The target was a UPF0033 domain-containing protein from Anaerolineaceae, possibly just one domain of it. Its binding site spanned an exposed strand, a neighbouring helix and the N-terminus. The binder was a nanobody, numbered sequentially here rather than by an antibody scheme. All structures and binding effects were computed, not measured, and could be mistaken.

Target sequence: MSFDSFDAEQDCLGLSCPMVLLKTRSAMKKLEVAQVLKMVTTDPNAVLDVEAWTSGLGHELLGCEQDGDIFTFFIRKNR

Starting nanobody: DVQLVESGGGLVNPGGSLRLSCAASGRTSIIFLTGWFRQAPGKEREFVVAINVYDKTFDAVSLEGRFTISRDNAKNTVYLQINSLRPEDTAVYYCASSKSWIIELVGRPDSYDYWGQGTLVTVSS

Folding the sequences together gives this model.
């Protein structure tokens, strides 16, 4: 089961933090309020880091999932 | 993969309380969401409550806070506390878990990847 309602996708496969968060931030800046970013990464540290980062910026984490080594996050821009 | 084993079901009097346990084993690091569902005779499986990897909880509004979920990470166990039991709470209670957590899908049985065998709760009338 996967969430298939998103407005943009950011590929962060093979990257590690902080680069994952930097690219995610750049992708989020391109969105309008209420739009959703799908971000994918292979860095397991993203599970905690993305939630903390999105909360700190006032965005909303709508979901996350893991398929093998790939972690997927859905982030809604709230401001 | 992930195995889920429920325990704690039984016969209880109306107004009583019961705590169900869901012990997870196997590849538990892939669990992003754990939920409780119930199925009364002749009815469809009904969402009760869930907890995600970030300890955020989701509950069915119709159950009015009588059902509380909690997690003990050291034991890989999720608990369902059922208070003020009523005869209509009689059902088989199922623990389920998912490799994904999506806020709009937490109440849907088809979004869960792993299921326990269920534990029967009977509230006497």
């Amino acid at each position: 089961m996967s969430f298939d309602s998103f407005d943009a996708e950011q590929d962060c496969l093979g990257l590690s933090c902080p680069m994952v968060l930097l690219k995610t931030r750049s992708a989020m800046k391109k969105l309008e309020v209420a739009q959703v970013l799908k971000m994918v990464t292979t860095d397991p540290n993203a599970v905690l880091d993305v939630e903390a980062w999105t909360s700190g910026l006032g965005h909303e984490l709508l979901g996350c999932e893991q398929d093998g080594d790939i972690f997927t996050f859905f982030i809604r821009k709230n401001r | 993969d992930v195995q889920l084993v429920e325990s704690g079901g039984g016969l209880v009097n109306p107004g009583g309380s019961l705590r169900l346990s869901c012990a997870a084993s196997g590849r538990t690091s892939i669990i992003f969401l754990t939920g409780w569902f119930r199925q009364a005779p002749g009815k469809e499986r009904e969402f009760v409550v869930a907890i995600n990897v970030y300890d955020k909880t989701f509950d069915a509004v119709s159950l009015e806070g009588r059902f509380t979920i909690s997690r003990d990470n050291a034991k890989n166990t999720v608990y369902l506390q059922i208070n003020s039991l009523r005869p209509e709470d009689t059902a088989v209670y199922y623990c389920a878990s998912s490799k994904s957590w999506i806020i709009e899908l937490v109440g849907r049985p088809d979004s869960y990847d792993y299921w326990g065998q269920g534990t029967l709760v009977t509230v006497s009338s």

At the outset, the binder's CDR3 paired with the target strand through backbone hydrogen bonds: Lys99 to Gln66, Trp101 to Cys64, and Ile103 to Leu62. The binder's Phe32 in CDR1 and Tyr54 in CDR2 lay between that strand and the helix bearing the target's Val47 and Glu51. Each step made swaps in the parent, the best design so far.

The first step combined Y54L, S100H and I103F, and the predicted result was a large loss of binding. In the parent, Tyr54 hydrogen-bonded to the backbone of the target's Val47, Ser100 touched Glu65, and Ile103 lay against Leu62. Leucine lacks tyrosine's hydroxyl, but the variant had no reliable pose, and no single swap could be blamed.

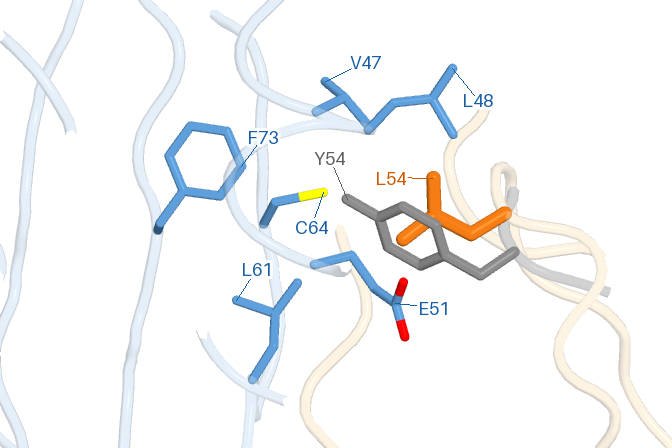
Y54L near the target's Val47, Glu51 and Leu61, with the old side chain gray, the new one orange and target residues blue. Each close-up shows one of several predicted models, with close polar atoms joined by dashes; the text counts only contacts that most of the models share.

The variant carrying F32N, S100K and S111D was modelled to bind far less tightly than the parent. No convincing complex emerged. Phe32 had covered the target's Val47, Cys64, Gln66 and Phe71, a largely greasy patch that plausibly suited asparagine poorly, though the other swaps may have contributed.

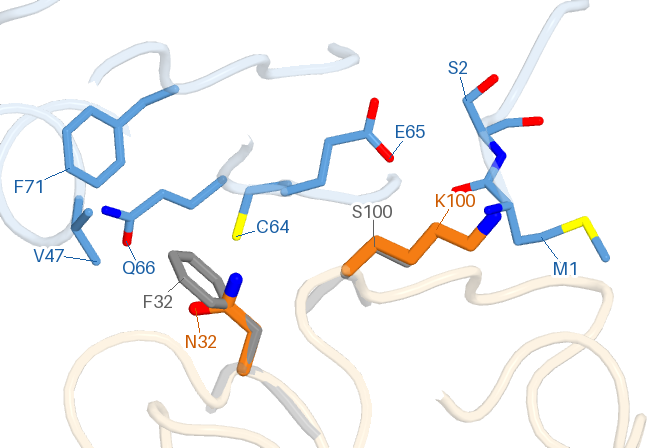
F32N and S100K, laid onto the parent's pose, near the target's Val47, Glu65 and Phe71.

For S100R with I103K, the computed call was a gain. Arg100 kept serine's contact with the target's Glu65 and added a salt bridge to it. Lys103 preserved the backbone bond to Leu62 and formed a salt bridge with Glu60. Matching positive charges to these acids probably helped, although their shares were not separated. This became the parent.

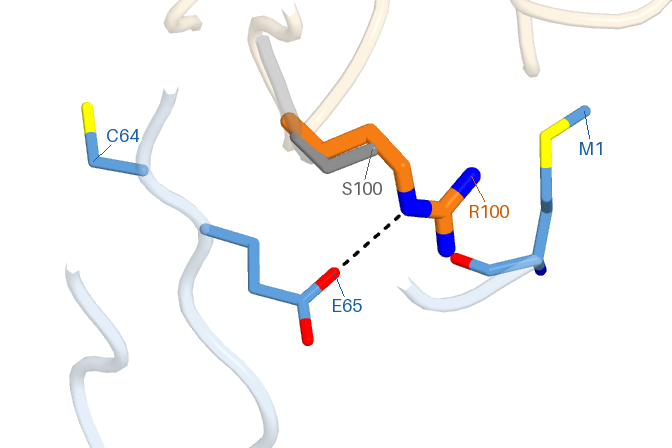
S100R beside the target's Cys64 and Glu65.

The Y54N and S111P mutant looked like a long step backward in predicted binding. Asn54 still bonded to the backbone of the target's Val47 and touched Glu51, but lost the ring's packing on Val47, Leu61 and Cys64. The binder's Lys99 also lost its bond to Gln66. Position 111 had no lasting contact either way, so the missing ring was the likelier cause, though proline could have distorted the loop.

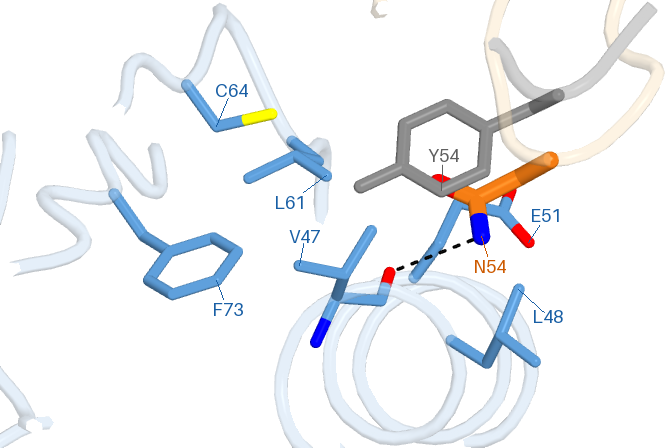
Y54N among the target's Val47, Glu51, Leu61 and Cys64.

When Y54M, W101N and I102S were introduced, predicted binding declined sharply. The parent's Trp101 had stretched across the target's Leu61, Leu62 and Gly63, and Ile102 had met Phe3. Making both small and polar while removing the Tyr54 ring stripped away much nonpolar surface, which may be why no dependable pose remained.

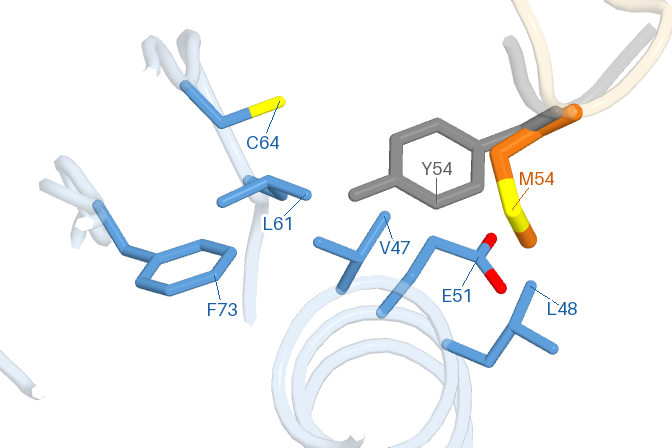
Y54M, laid onto the parent's pose, near the target's Val47, Glu51 and Leu61.

With K103R and D110S in place, the binder was expected to underperform the parent. Arg103 reproduced lysine's salt bridge to the target's Glu60 and backbone bond to Leu62, and position 110 stayed clear of the target. The contacts did not explain the loss.

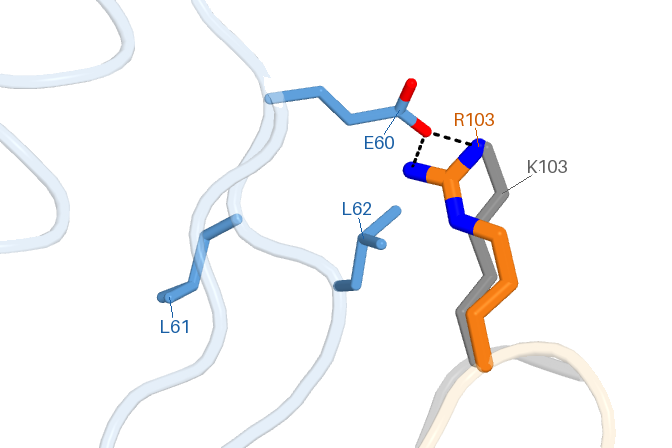
K103R beside the target's Glu60 and Leu62.

Taking on I102L alone led to a predicted loss of binding. Isoleucine had touched the target's Phe3, whereas leucine also reached Met1, Ser2 and Leu62. The binder's Phe32 slipped off Glu65, but the cause of the loss was unclear. Wider contact did not guarantee a better design.

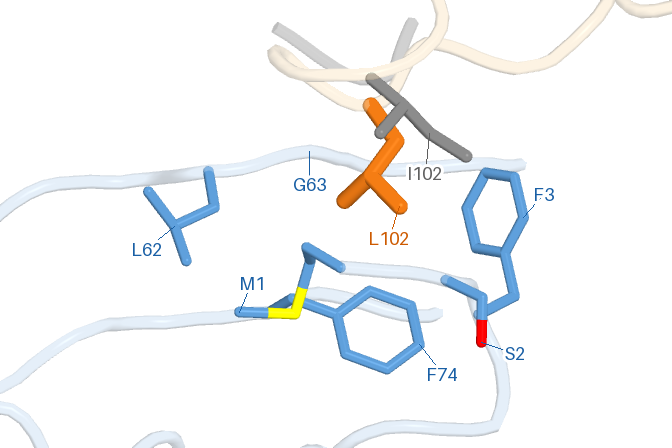
I102L among the target's Met1, Ser2, Phe3 and Leu62.

The variant with S29G and F32L was modelled to bind less tightly than the parent. Ser29 had only grazed the target's Gln66, and glycine gave that up. Leu32 held Cys64 and Glu65 but lost Val47, Gln66 and Phe71, suggesting that the smaller side chain underfilled the patch in this parent.

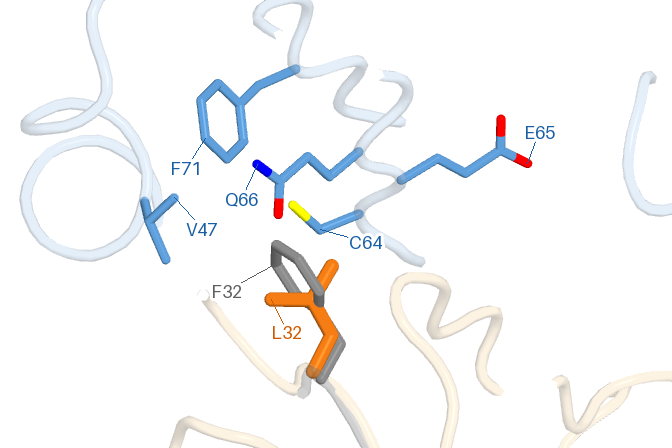
F32L near the target's Val47, Cys64, Glu65, Gln66 and Phe71.

For F32L by itself, the computed call was a large loss. Leucine again kept only the target's Cys64 and Glu65, and the binder's Tyr54 came away from Cys64. F32L was therefore enough to hurt this parent without S29G.

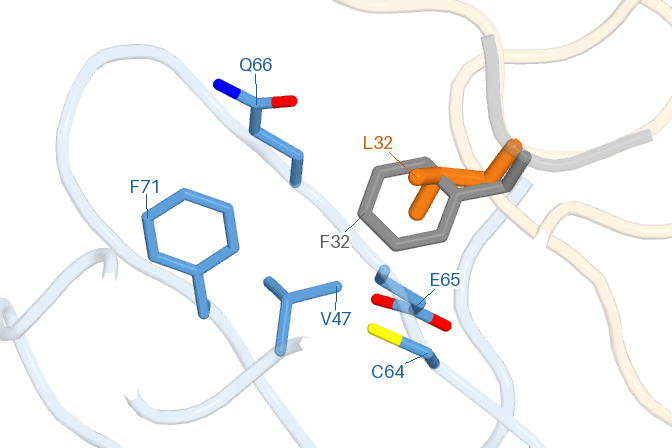
F32L facing the target's Cys64, Glu65 and Phe71.

The Y54K mutant looked far worse than the parent in the prediction. It could not be placed on the target with confidence, even though the target's Glu51 offered a nearby opposite charge. This lone swap showed that position 54 mattered, probably because a flexible, charged chain could not replace a flat ring against Val47, Leu61 and Cys64.

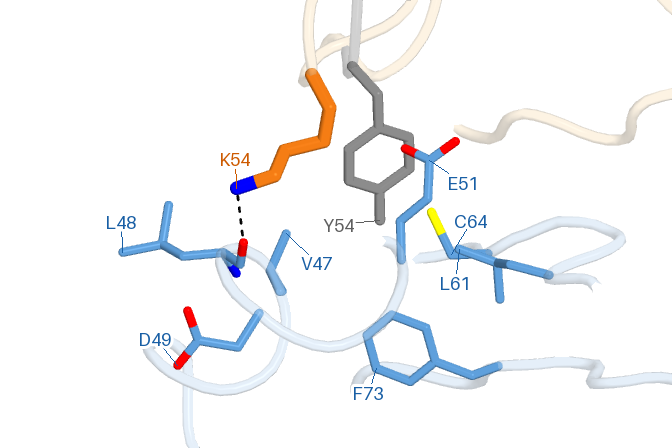
Y54K near the target's Val47, Glu51, Leu61 and Cys64.

When F32I and L105I went in, modelled binding fell steeply. Ile32 merely brushed the target's Cys64 and Gln66, while neither residue at 105 held a contact. Isoleucine branches close to the backbone and may have fitted the patch badly. A new salt bridge from the binder's Lys56 to Glu51 did not rescue the design.

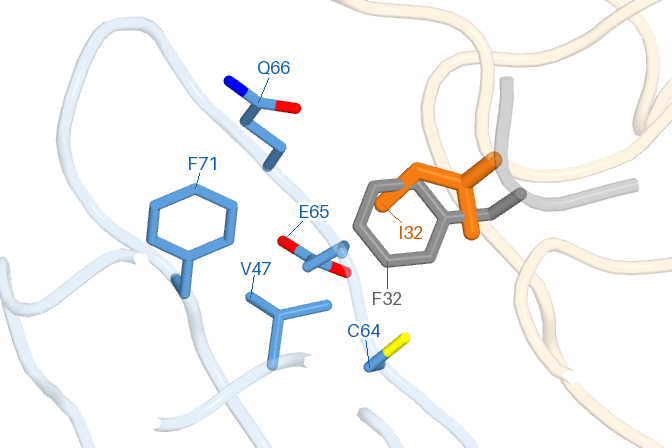
F32I near the target's Cys64, Gln66 and Phe71.

With V53N, K99R and I102L together, the binder was predicted to outbind the parent. Asn53 lightly touched the target's Val47 and Cys64, where valine had made no stable contact. Arg99 kept lysine's backbone pairing with Gln66, added another hydrogen bond to that backbone, and formed a salt bridge with Glu65. Leu102 spread from Phe3 to Met1, Ser2 and Phe74, and the binder's Glu104 bonded to the Met1 backbone. Since I102L alone had hurt, the gain apparently needed one or both of its companions. All three were carried forward.

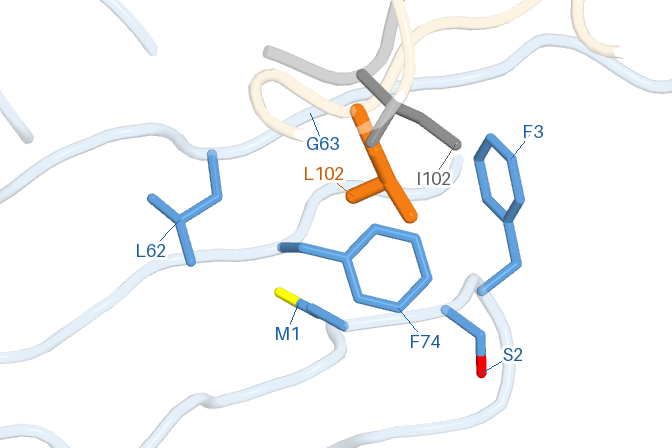
I102L among the target's Met1, Ser2, Phe3 and Phe74.

Giving this parent W101T produced a large predicted loss of binding. Trp101 had lain along the target strand from Leu61 to Cys64, and without it no credible pose was found. Threonine could in principle make the same backbone bond to Cys64, so the broad indole ring was probably what held this pairing in place.

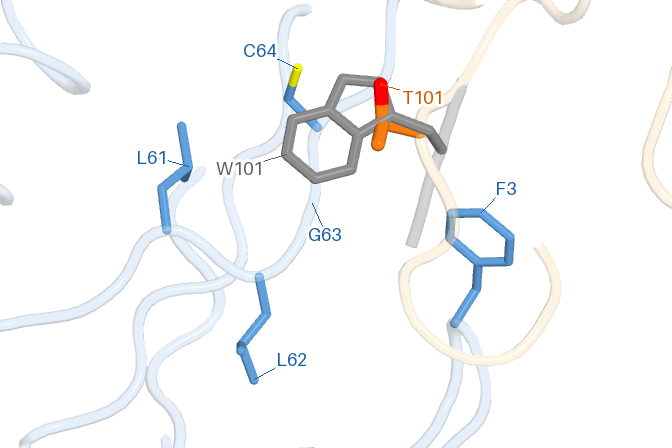
W101T, laid onto the parent's pose, along the target's Leu61 to Cys64.

The F32L variant of the current parent was modelled to bind more tightly. Here Phe32 already lacked contact with the target's Val47, and leucine kept everything the ring had touched: Cys64, Glu65, Gln66 and Phe71. The swaps at 53, 99 and 102 may have shifted the fit enough for leucine to reach. That would account for the absence of the earlier penalty, though not for the gain itself. Leu32 joined the parent.

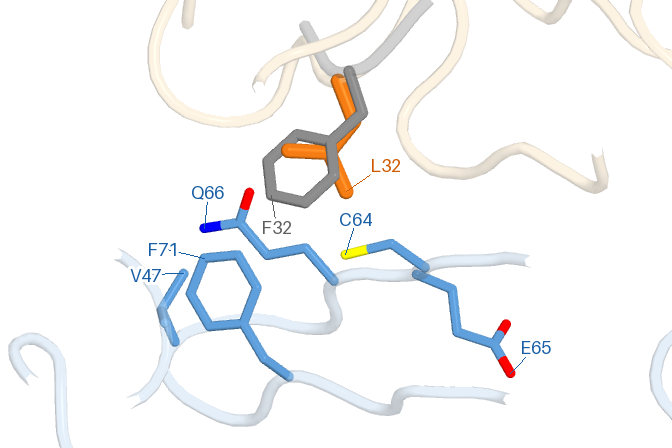
F32L beside the target's Cys64, Glu65, Gln66 and Phe71.

For Y54S, R99F and L102D, the computed call was a heavy loss. Ser54 retained only the target's Glu51, losing Leu61 and the bond to Val47. Phe99 kept the backbone pairing with Gln66 but not arginine's extra bond. Asp102 touched only Phe3, setting a charge against a nonpolar ring. Any of these could have been costly.

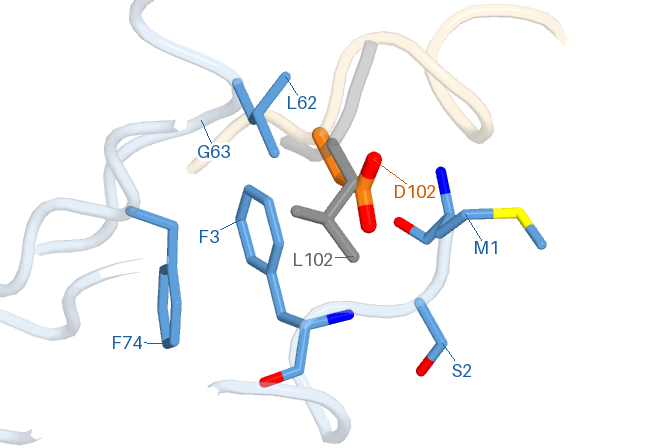
L102D near the target's Met1, Phe3 and Phe74.

The L102F and K103T mutant looked like a step backward in predicted binding. Phe102 kept the target's Phe3 and Phe74 but traded Met1 and Ser2 for Asp4, Gly63 and Glu65, and the binder's Glu104 lost its bond to Met1. Thr103 kept the backbone bond to Leu62 but gave up the salt bridge to Glu60. Either the bulkier ring or the missing charge might have been responsible.

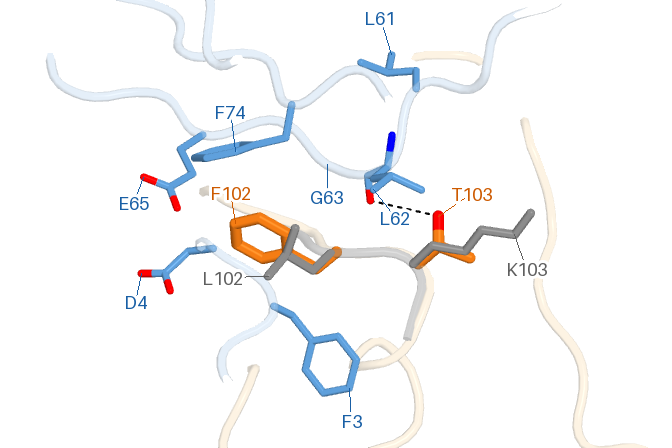
L102F and K103T near the target's Phe3, Leu62 and Phe74.

The best design overall carried F32L, V53N, K99R, S100R, I102L and I103K. It had a confidently modelled interface and was predicted to bind far better than the starting nanobody.

Final nanobody: DVQLVESGGGLVNPGGSLRLSCAASGRTSIILLTGWFRQAPGKEREFVVAINNYDKTFDAVSLEGRFTISRDNAKNTVYLQINSLRPEDTAVYYCASSRRWLKELVGRPDSYDYWGQGTLVTVSS

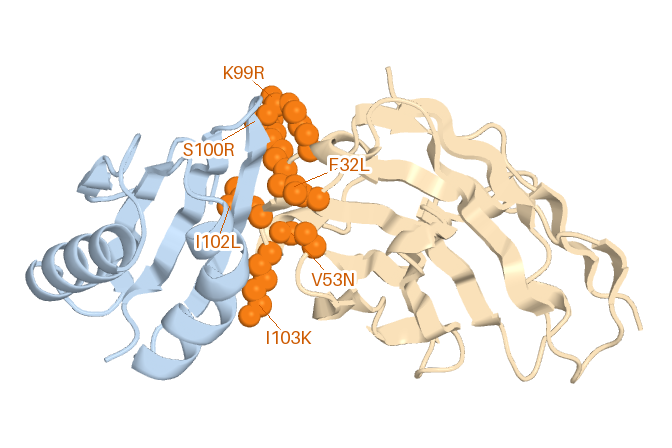
The final complex, with the target pale blue, the binder pale orange and side chains that differ from the start as orange spheres.

The predictions favored a CDR3 paired by its backbone with the target's Leu62, Cys64 and Gln66, with Trp101 covering the strand and Tyr54 linking it to the helix. They favored positive side chains along that acidic edge: Arg100 for the target's Glu65 and Lys103 for Glu60, with Arg99 adding a bond to the Gln66 backbone. Binder positions 32 and 102 suited hydrophobic side chains, facing the target's Phe71 and Phe3 respectively, but leucine was favored at each only in the company of other swaps.

The predictions argued against replacing Tyr54 or Trp101, since every variant that did so fared far worse. With less certainty, because the swaps came in groups, they also disfavored small polar or charged residues at 32 and 102, isoleucine at 32, and removing the positive charge at 103.